Designing a minibinder for a bacterial HTH tetR-type domain-containing protein

Target sequence: MSTSTKSGYHHGDLRASLLTTAMRMLEAGEQFSLRAVAREAGVSATAPYRHFADRDALESALAAQGLRDLKEDLAQGRELPASVEDLAELAVAYVDFALRRPALFRLMFGNACDTGSNERVQAAADIHELLRLAMTHVFSEPSDALASAGWALAHGLAYLFLDGKLQVESDDEIAEQVRAAFTAILAARAR

Starting binder sequence: MSEAVRKARREIEAAAALPNPEARRGAFRALAEDIEEGDLSPEEKRELFAFMRREKEELRRRQ

Predicted starting complex, target first:
Amino acid sequence: MSTSTKSGYHHGDLRASLLTTAMRMLEAGEQFSLRAVAREAGVSATAPYRHFADRDALESALAAQGLRDLKEDLAQGRELPASVEDLAELAVAYVDFALRRPALFRLMFGNACDTGSNERVQAAADIHELLRLAMTHVFSEPSDALASAGWALAHGLAYLFLDGKLQVESDDEIAEQVRAAFTAILAARAR
Amino acid sequence: MSEAVRKARREIEAAAALPNPEARRGAFRALAEDIEEGDLSPEEKRELFAFMRREKEELRRRQ
């Protein structure tokens, strides 16, 4: 292994470090800007602008990372769903993510959609594809509409819990309500 | 010229060298805030803001 004293050997490391720093600040409820993230990361005031043109670009990158984290949680240790009950467990994982990481979840789905962010768009598409595969595996039919409907139901439940419109006393009650909703809706589909 | 001023001038030059115009504007704003909040003397701040204005004017003429 040769020496790594050349100035350019860590280009990717800076972007990742800035994102990690910004993620910690976001989830801690701290105000952040490219300037504040640079200060917290111990880098120069101009360094972040090599990777992010503005705060919106940083937020899009955080949202994309959040979408990838969500996909990982949905896929973690699971075979493709084989039943409605398995799909309901996927929805439970979705809602659990939102409740464990509320600031990130709100950023991921905020109204400031950046259609120019290829990273964010691709991360969202990857989740949609995961949901399509899950629905197709359970129902054996092309399932774009089912994937969208399932996503919308999980998403709506997540926000109803986050905003206190559905009130429960425990995580077990949350999971039971999510399972009940998915079972009710998907069983009705049978006819 | 102090080390702090020399560093700040290098940062201004680095900001001016950014290819993306929106990134340049953001970097200049961040540097201006750092200069204003820092422990530089009033004379040092005046020199740095004058340098920053010259760099911005040069960019406008070249674009």

Every structure here, and every gain or loss in binding, is computed rather than measured.

Should the binder replacements Ala14→Asp/Ala30→Asp be avoided?

Prediction: No, they boost binding. In helix 1, Ala14 only grazes the target's Thr46, whereas Asp14 rests against it. In helix 2, Asp30 keeps alanine's contact with target Arg35 and adds packing and a hydrogen bond to Tyr49. A short carboxylate plausibly suits this spot between an arginine and a tyrosine, though the two replacements share the credit. This design becomes the template, the best so far and the basis for further replacements.

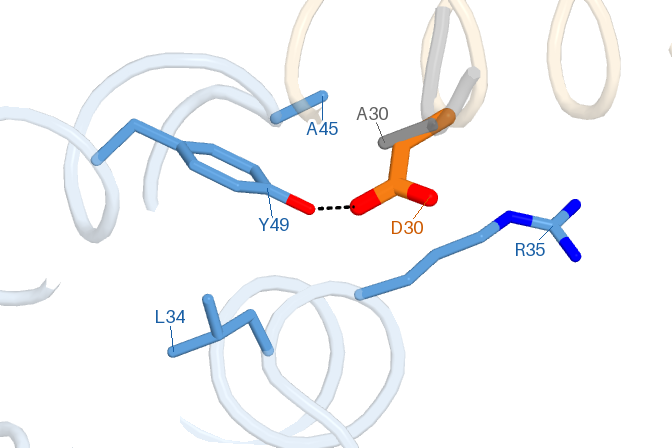
Binder Ala30→Asp near target Arg35 and Tyr49, with the old side chain gray, the new one orange and target residues blue. In every panel, a dashed line is a polar contact in that particular model; the text follows the consensus of the predictions, so the two can differ.

Is Ala15→Phe/Asp30→Glu in the binder harmful or helpful to the complex?

Prediction: Very harmful. No reliable binding arrangement emerges, so the new contacts are unknown. Phenylalanine may be too bulky where Ala15 skims target Thr46, or the longer glutamate may spoil the hydrogen bond to Tyr49. The template stands.

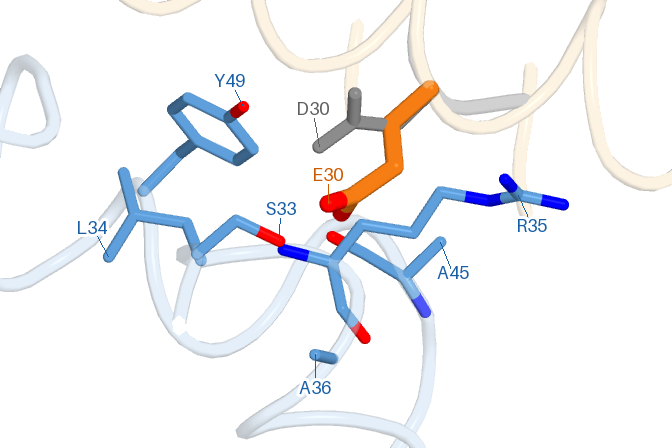
Binder Asp30→Glu, laid onto the template's pose, near target Arg35 and Tyr49.

Does the Ala27→Lys/Asp30→Glu binder lose affinity for the target?

Prediction: Yes, a great deal, and its placement becomes uncertain. Ala27, in helix 2, lies against target Tyr49, where a long, charged lysine may not fit. Glu30 could equally be responsible.

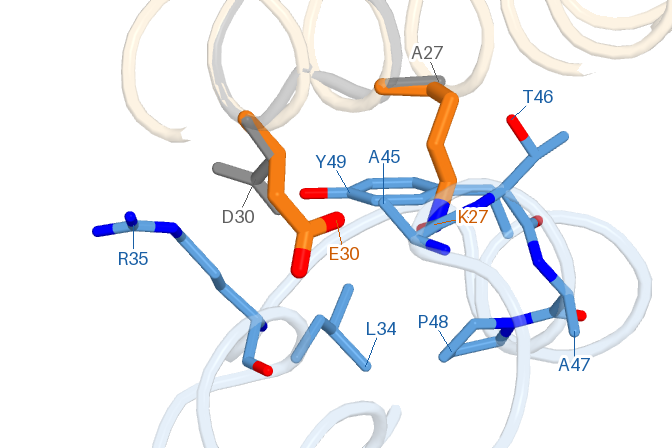
Binder Ala27→Lys/Asp30→Glu, laid onto the template's pose, near target Arg35, Thr46 and Tyr49.

What is the verdict on the binder's Asn20→Leu/Ala27→Arg: a help, a hindrance or neither?

Prediction: A major hindrance, with no dependable model of the complex. Asp30 is intact this time. Since the loop residue Asn20 hardly meets target Ala53, suspicion falls mainly on the large arginine replacing Ala27 beside Tyr49.

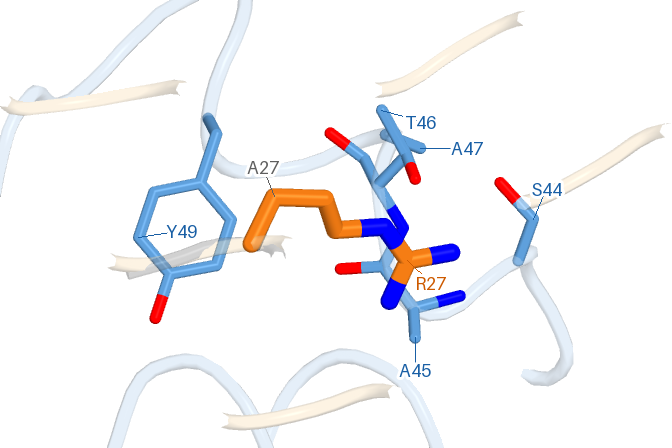
Binder Ala27→Arg, laid onto the template's pose, near target Thr46 and Tyr49.

Should Glu11→Asp/Glu22→Thr be avoided in the binder?

Prediction: No, binding improves. Glu22, in helix 2, holds a negative charge close to target Asp54. Neutral Thr22 instead nestles against Ala53 and Asp54, probably relieving repulsion. In helix 1, Asp11 gives up glutamate's contact with target Ser44 but keeps a backbone hydrogen bond with Thr46, which binder Ala27 now also touches. Both replacements enter the template.

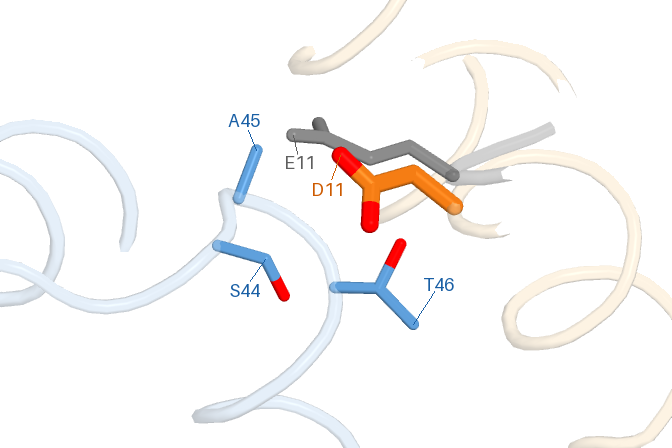
Binder Glu11→Asp near target Ser44, Ala45 and Thr46.

Is the binder pair Asn20→Gln/Asp30→Asn harmful or helpful?

Prediction: Severely harmful, leaving no trustworthy pose. Asparagine has nearly the shape of aspartate but no charge, so a negative group near target Arg35 may matter at position 30. An effect of Gln20 cannot be excluded.

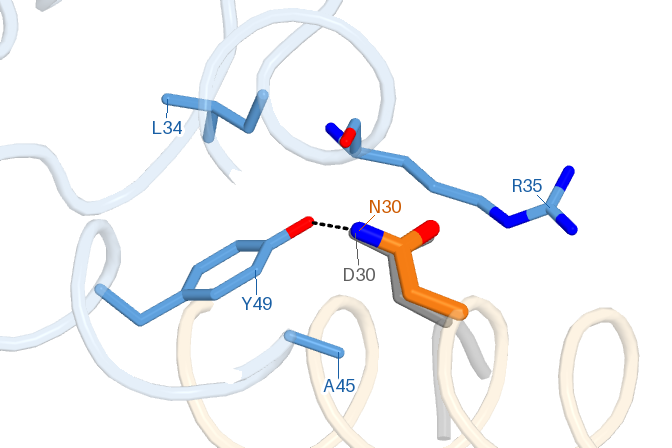
Binder Asp30→Asn near target Arg35 and Tyr49.

Does the Thr22→Asp/Asp30→Ile binder lose affinity?

Prediction: Yes, sharply, and it cannot be placed with confidence. Asp22 would restore a negative charge beside target Asp54, while the side chain of Ile30 cannot hydrogen-bond to Tyr49. Either could account for the loss.

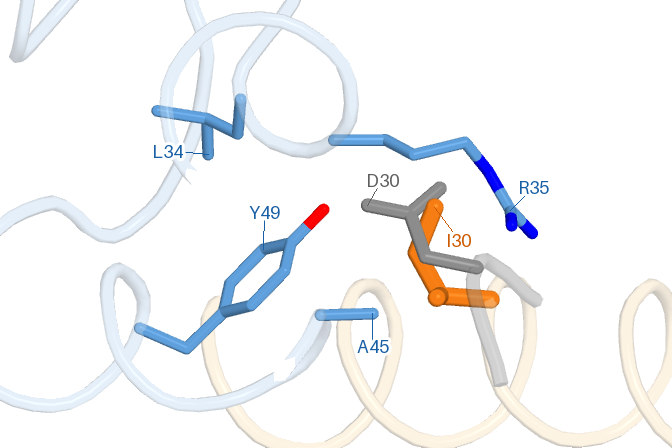
Binder Asp30→Ile near target Arg35 and Tyr49.

Would the binder's Asp34→Glu/Glu37→Arg be a help, a hindrance or neither?

Prediction: A serious hindrance. In the template's helix 2, Asp34 forms salt bridges with target Arg35 and Arg39, and Glu37 forms another with Arg35. Glu34 only brushes Arg35 and Ala45, while Arg37 brings positive charge up to Arg35. Trading attraction for repulsion is the likely cost, and binder Asp11 also loses its hydrogen bond with Thr46.

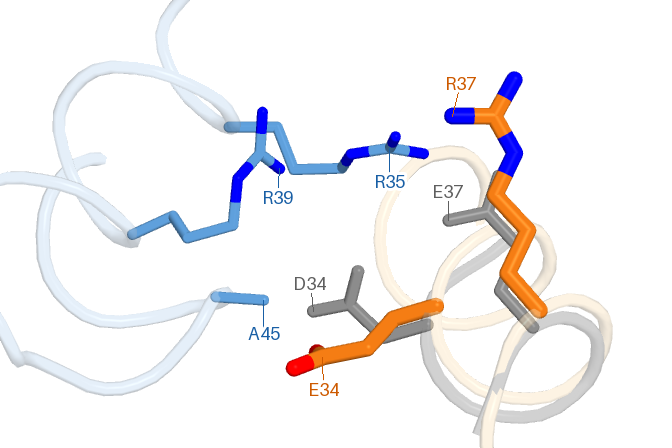
Binder Asp34→Glu/Glu37→Arg near target Arg35, Arg39 and Ala45.

Should the binder replacements Leu18→Met/Glu37→Lys be avoided?

Prediction: Yes, binding drops steeply. Leu18, in the loop, lies against target Tyr49 and Arg50, whereas Met18 meets Thr46 and Tyr49 and leaves Arg50. Lys37 turns a salt bridge with Arg35 into a meeting of like charges, and the Asp11 hydrogen bond disappears again. Two losses with a positive residue at 37 suggest that this charge is unwelcome.

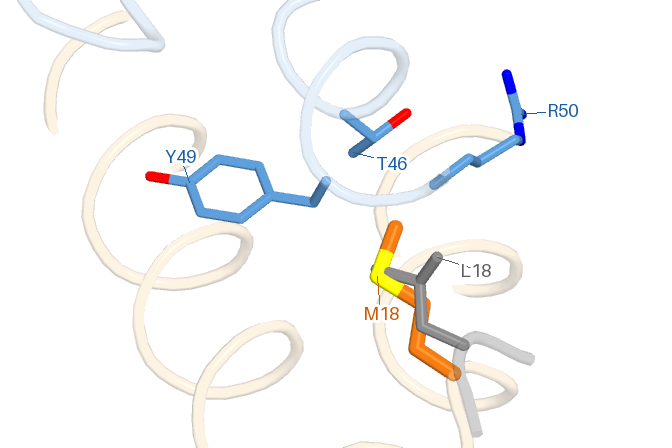
Binder Leu18→Met near target Thr46, Tyr49 and Arg50.

Is Ala15→Asp/Asp30→Glu in the binder harmful or helpful?

Prediction: Very harmful, with no credible pose. Aspartate puts a charge where Ala15 lightly touches target Thr46. Glu30 has now fared badly with three different partners, which suggests, without proving, that its extra length fits poorly between Arg35 and Tyr49.

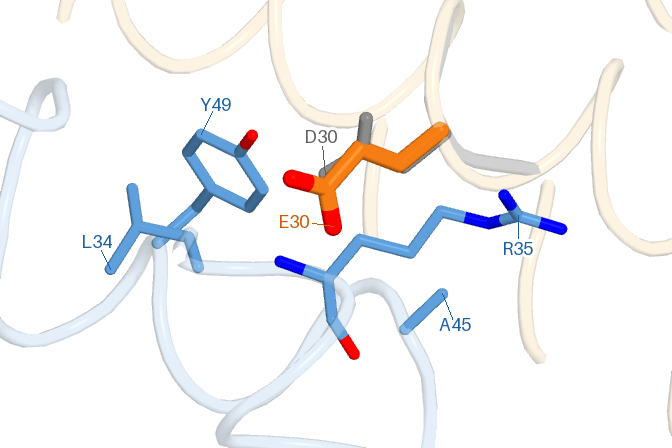
Binder Asp30→Glu, laid onto the template's pose, near target Arg35, Ala45 and Tyr49.

Does the Ala27→Leu/Asp30→Ala binder lose affinity?

Prediction: Yes, heavily, and its position on the target is unresolved. Ala30 gives up the side-chain hydrogen bond to target Tyr49, but the starting binder docks with alanine there. That points to Leu27, which may crowd Thr46 and Tyr49 even though it carries no charge.

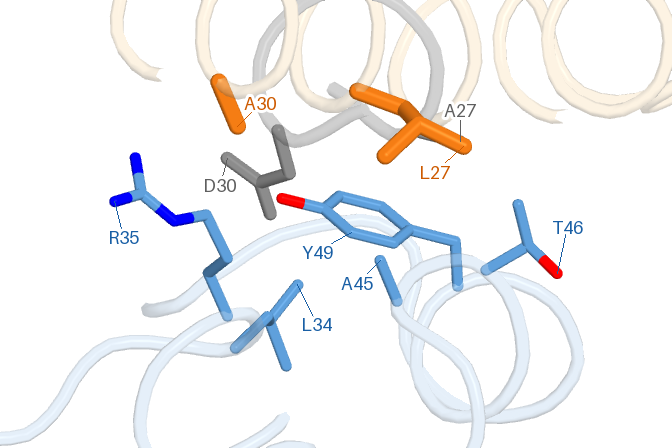
Binder Ala27→Leu/Asp30→Ala near target Arg35, Thr46 and Tyr49.

What is the verdict on the binder's Asp14→Ser/Thr22→His?

Prediction: A hindrance. His22 keeps threonine's contacts with target Ala53 and Asp54 and even adds a hydrogen bond to Asp54. However, the smaller Ser14 scarcely reaches Thr46, and Asp11 loses its hydrogen bond there. A looser hold on Thr46 may outweigh the new bond, so the template stays unchanged.

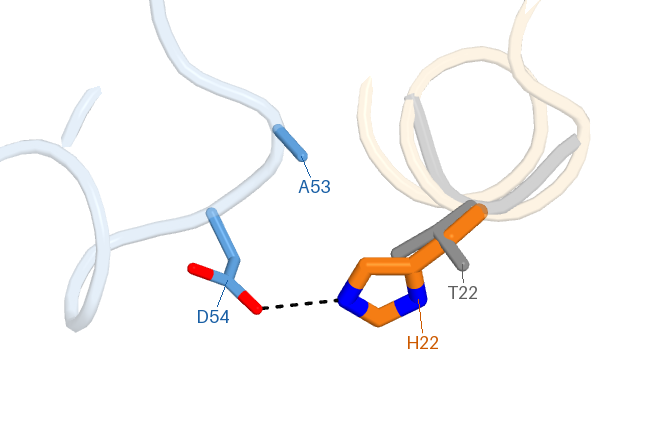
Binder Thr22→His, with the template laid onto the new pose, near target Ala53 and Asp54.

Should Arg25→Lys/Asp34→Ile be avoided in the binder?

Prediction: No, the pair strengthens binding. Position 25, in helix 2, makes no consistent target contact with either residue. Ile34 surrenders the salt bridges to target Arg35 and Arg39 and leans on Arg35 instead, perhaps using the nonpolar stretch of its side chain. Binder Ala27, Leu31 and Glu33 each lose a packing contact, so the contacts do not readily explain the gain. This design is the new template.

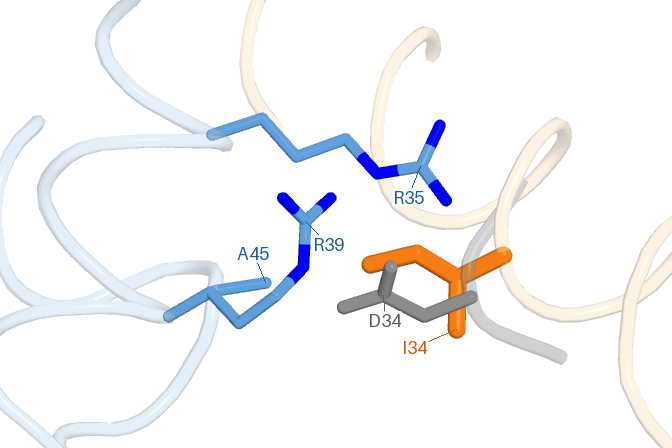
Binder Asp34→Ile near target Arg35, Arg39 and Ala45.

Is the binder pair Asp11→Gln/Ala15→Tyr harmful or helpful?

Prediction: Strongly harmful, and no convincing complex forms. Gln11 may disturb the backbone hydrogen bond with target Thr46, although the similarly sized glutamate makes that bond in an earlier template. The likelier problem is Tyr15, another large ring replacing alanine beside Thr46.

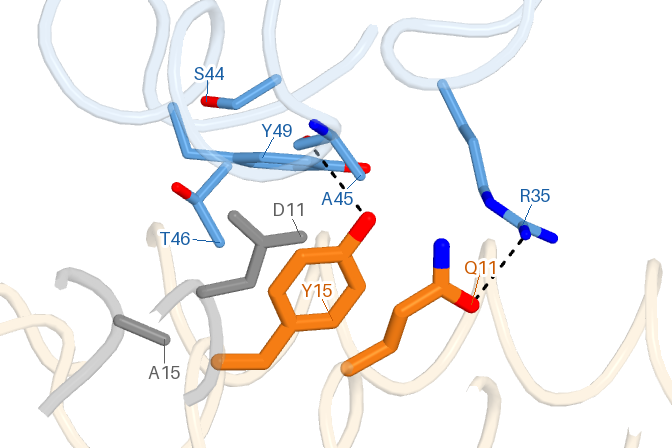
Binder Asp11→Gln/Ala15→Tyr near target Ser44, Thr46 and Tyr49.

Does the Asp11→Tyr/Ile34→Val binder lose affinity?

Prediction: Yes, affinity falls. Tyr11 rests on target Ser44 but lacks the backbone hydrogen bond with Thr46. Val34 still contacts Arg35, with one carbon fewer to offer. Either change could weaken the fit.

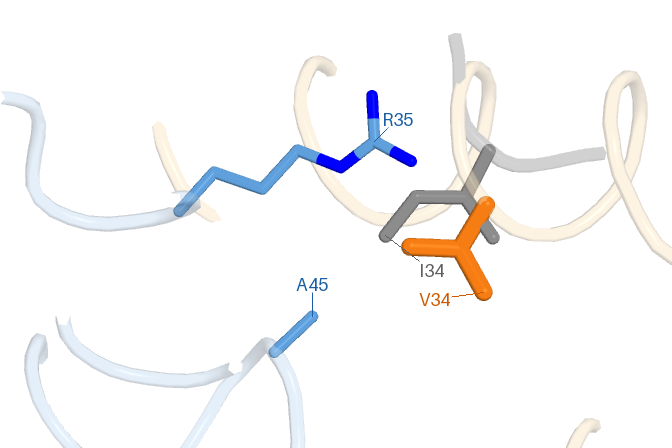
Binder Ile34→Val near target Arg35 and Ala45.

Would the binder's Ala17→Arg/Asn20→Leu be a help, a hindrance or neither?

Prediction: A hindrance. Position 17, in helix 1, has no lasting target contact before or after, and Leu20 grazes target Ala53 just as asparagine does. The contacts leave this loss unexplained.

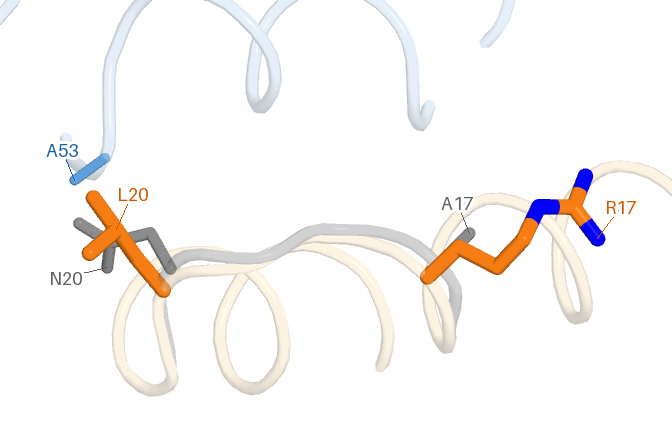
Binder Ala17→Arg/Asn20→Leu near target Ala53.

The best design overall carries Glu11→Asp/Ala14→Asp/Glu22→Thr/Arg25→Lys/Ala30→Asp/Asp34→Ile. It is predicted to bind far better than the starting binder, with a confidently modelled interface.

Final binder sequence: MSEAVRKARRDIEDAAALPNPTARKGAFRDLAEIIEEGDLSPEEKRELFAFMRREKEELRRRQ

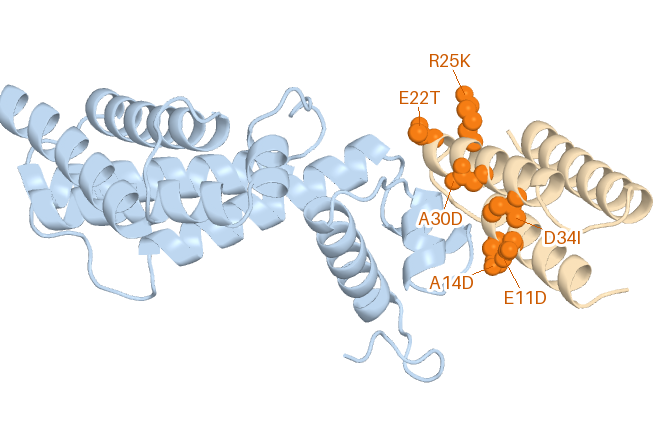
The final complex, with the target pale blue, the binder pale orange and side chains that differ from the start as orange spheres.

Because the replacements come in pairs, the preferences at single positions are inferences. Around target Thr46, the predictions favor aspartate at binder positions 11 and 14, one for a backbone hydrogen bond and the other for packing, with alanine kept at 15. Around target Tyr49, they favor Leu18, which also spans Thr46 and Arg50, and a close-fitting run of small residues: Ala23, Gly26 with its backbone hydrogen bond, and Ala27. Binder position 30 does best with a short, negative aspartate that hydrogen-bonds to Tyr49.

Target Arg35 is best met by salt bridges from binder Glu33 and Glu37, with nonpolar Ile34 between them. Near target Ala53 and Asp54, a small, neutral threonine is favored at binder position 22. The predictions argue against larger side chains at 15 and 27, negative charge at 22, positive charge at 37, and replacing Asp30, even with its close relatives glutamate and asparagine.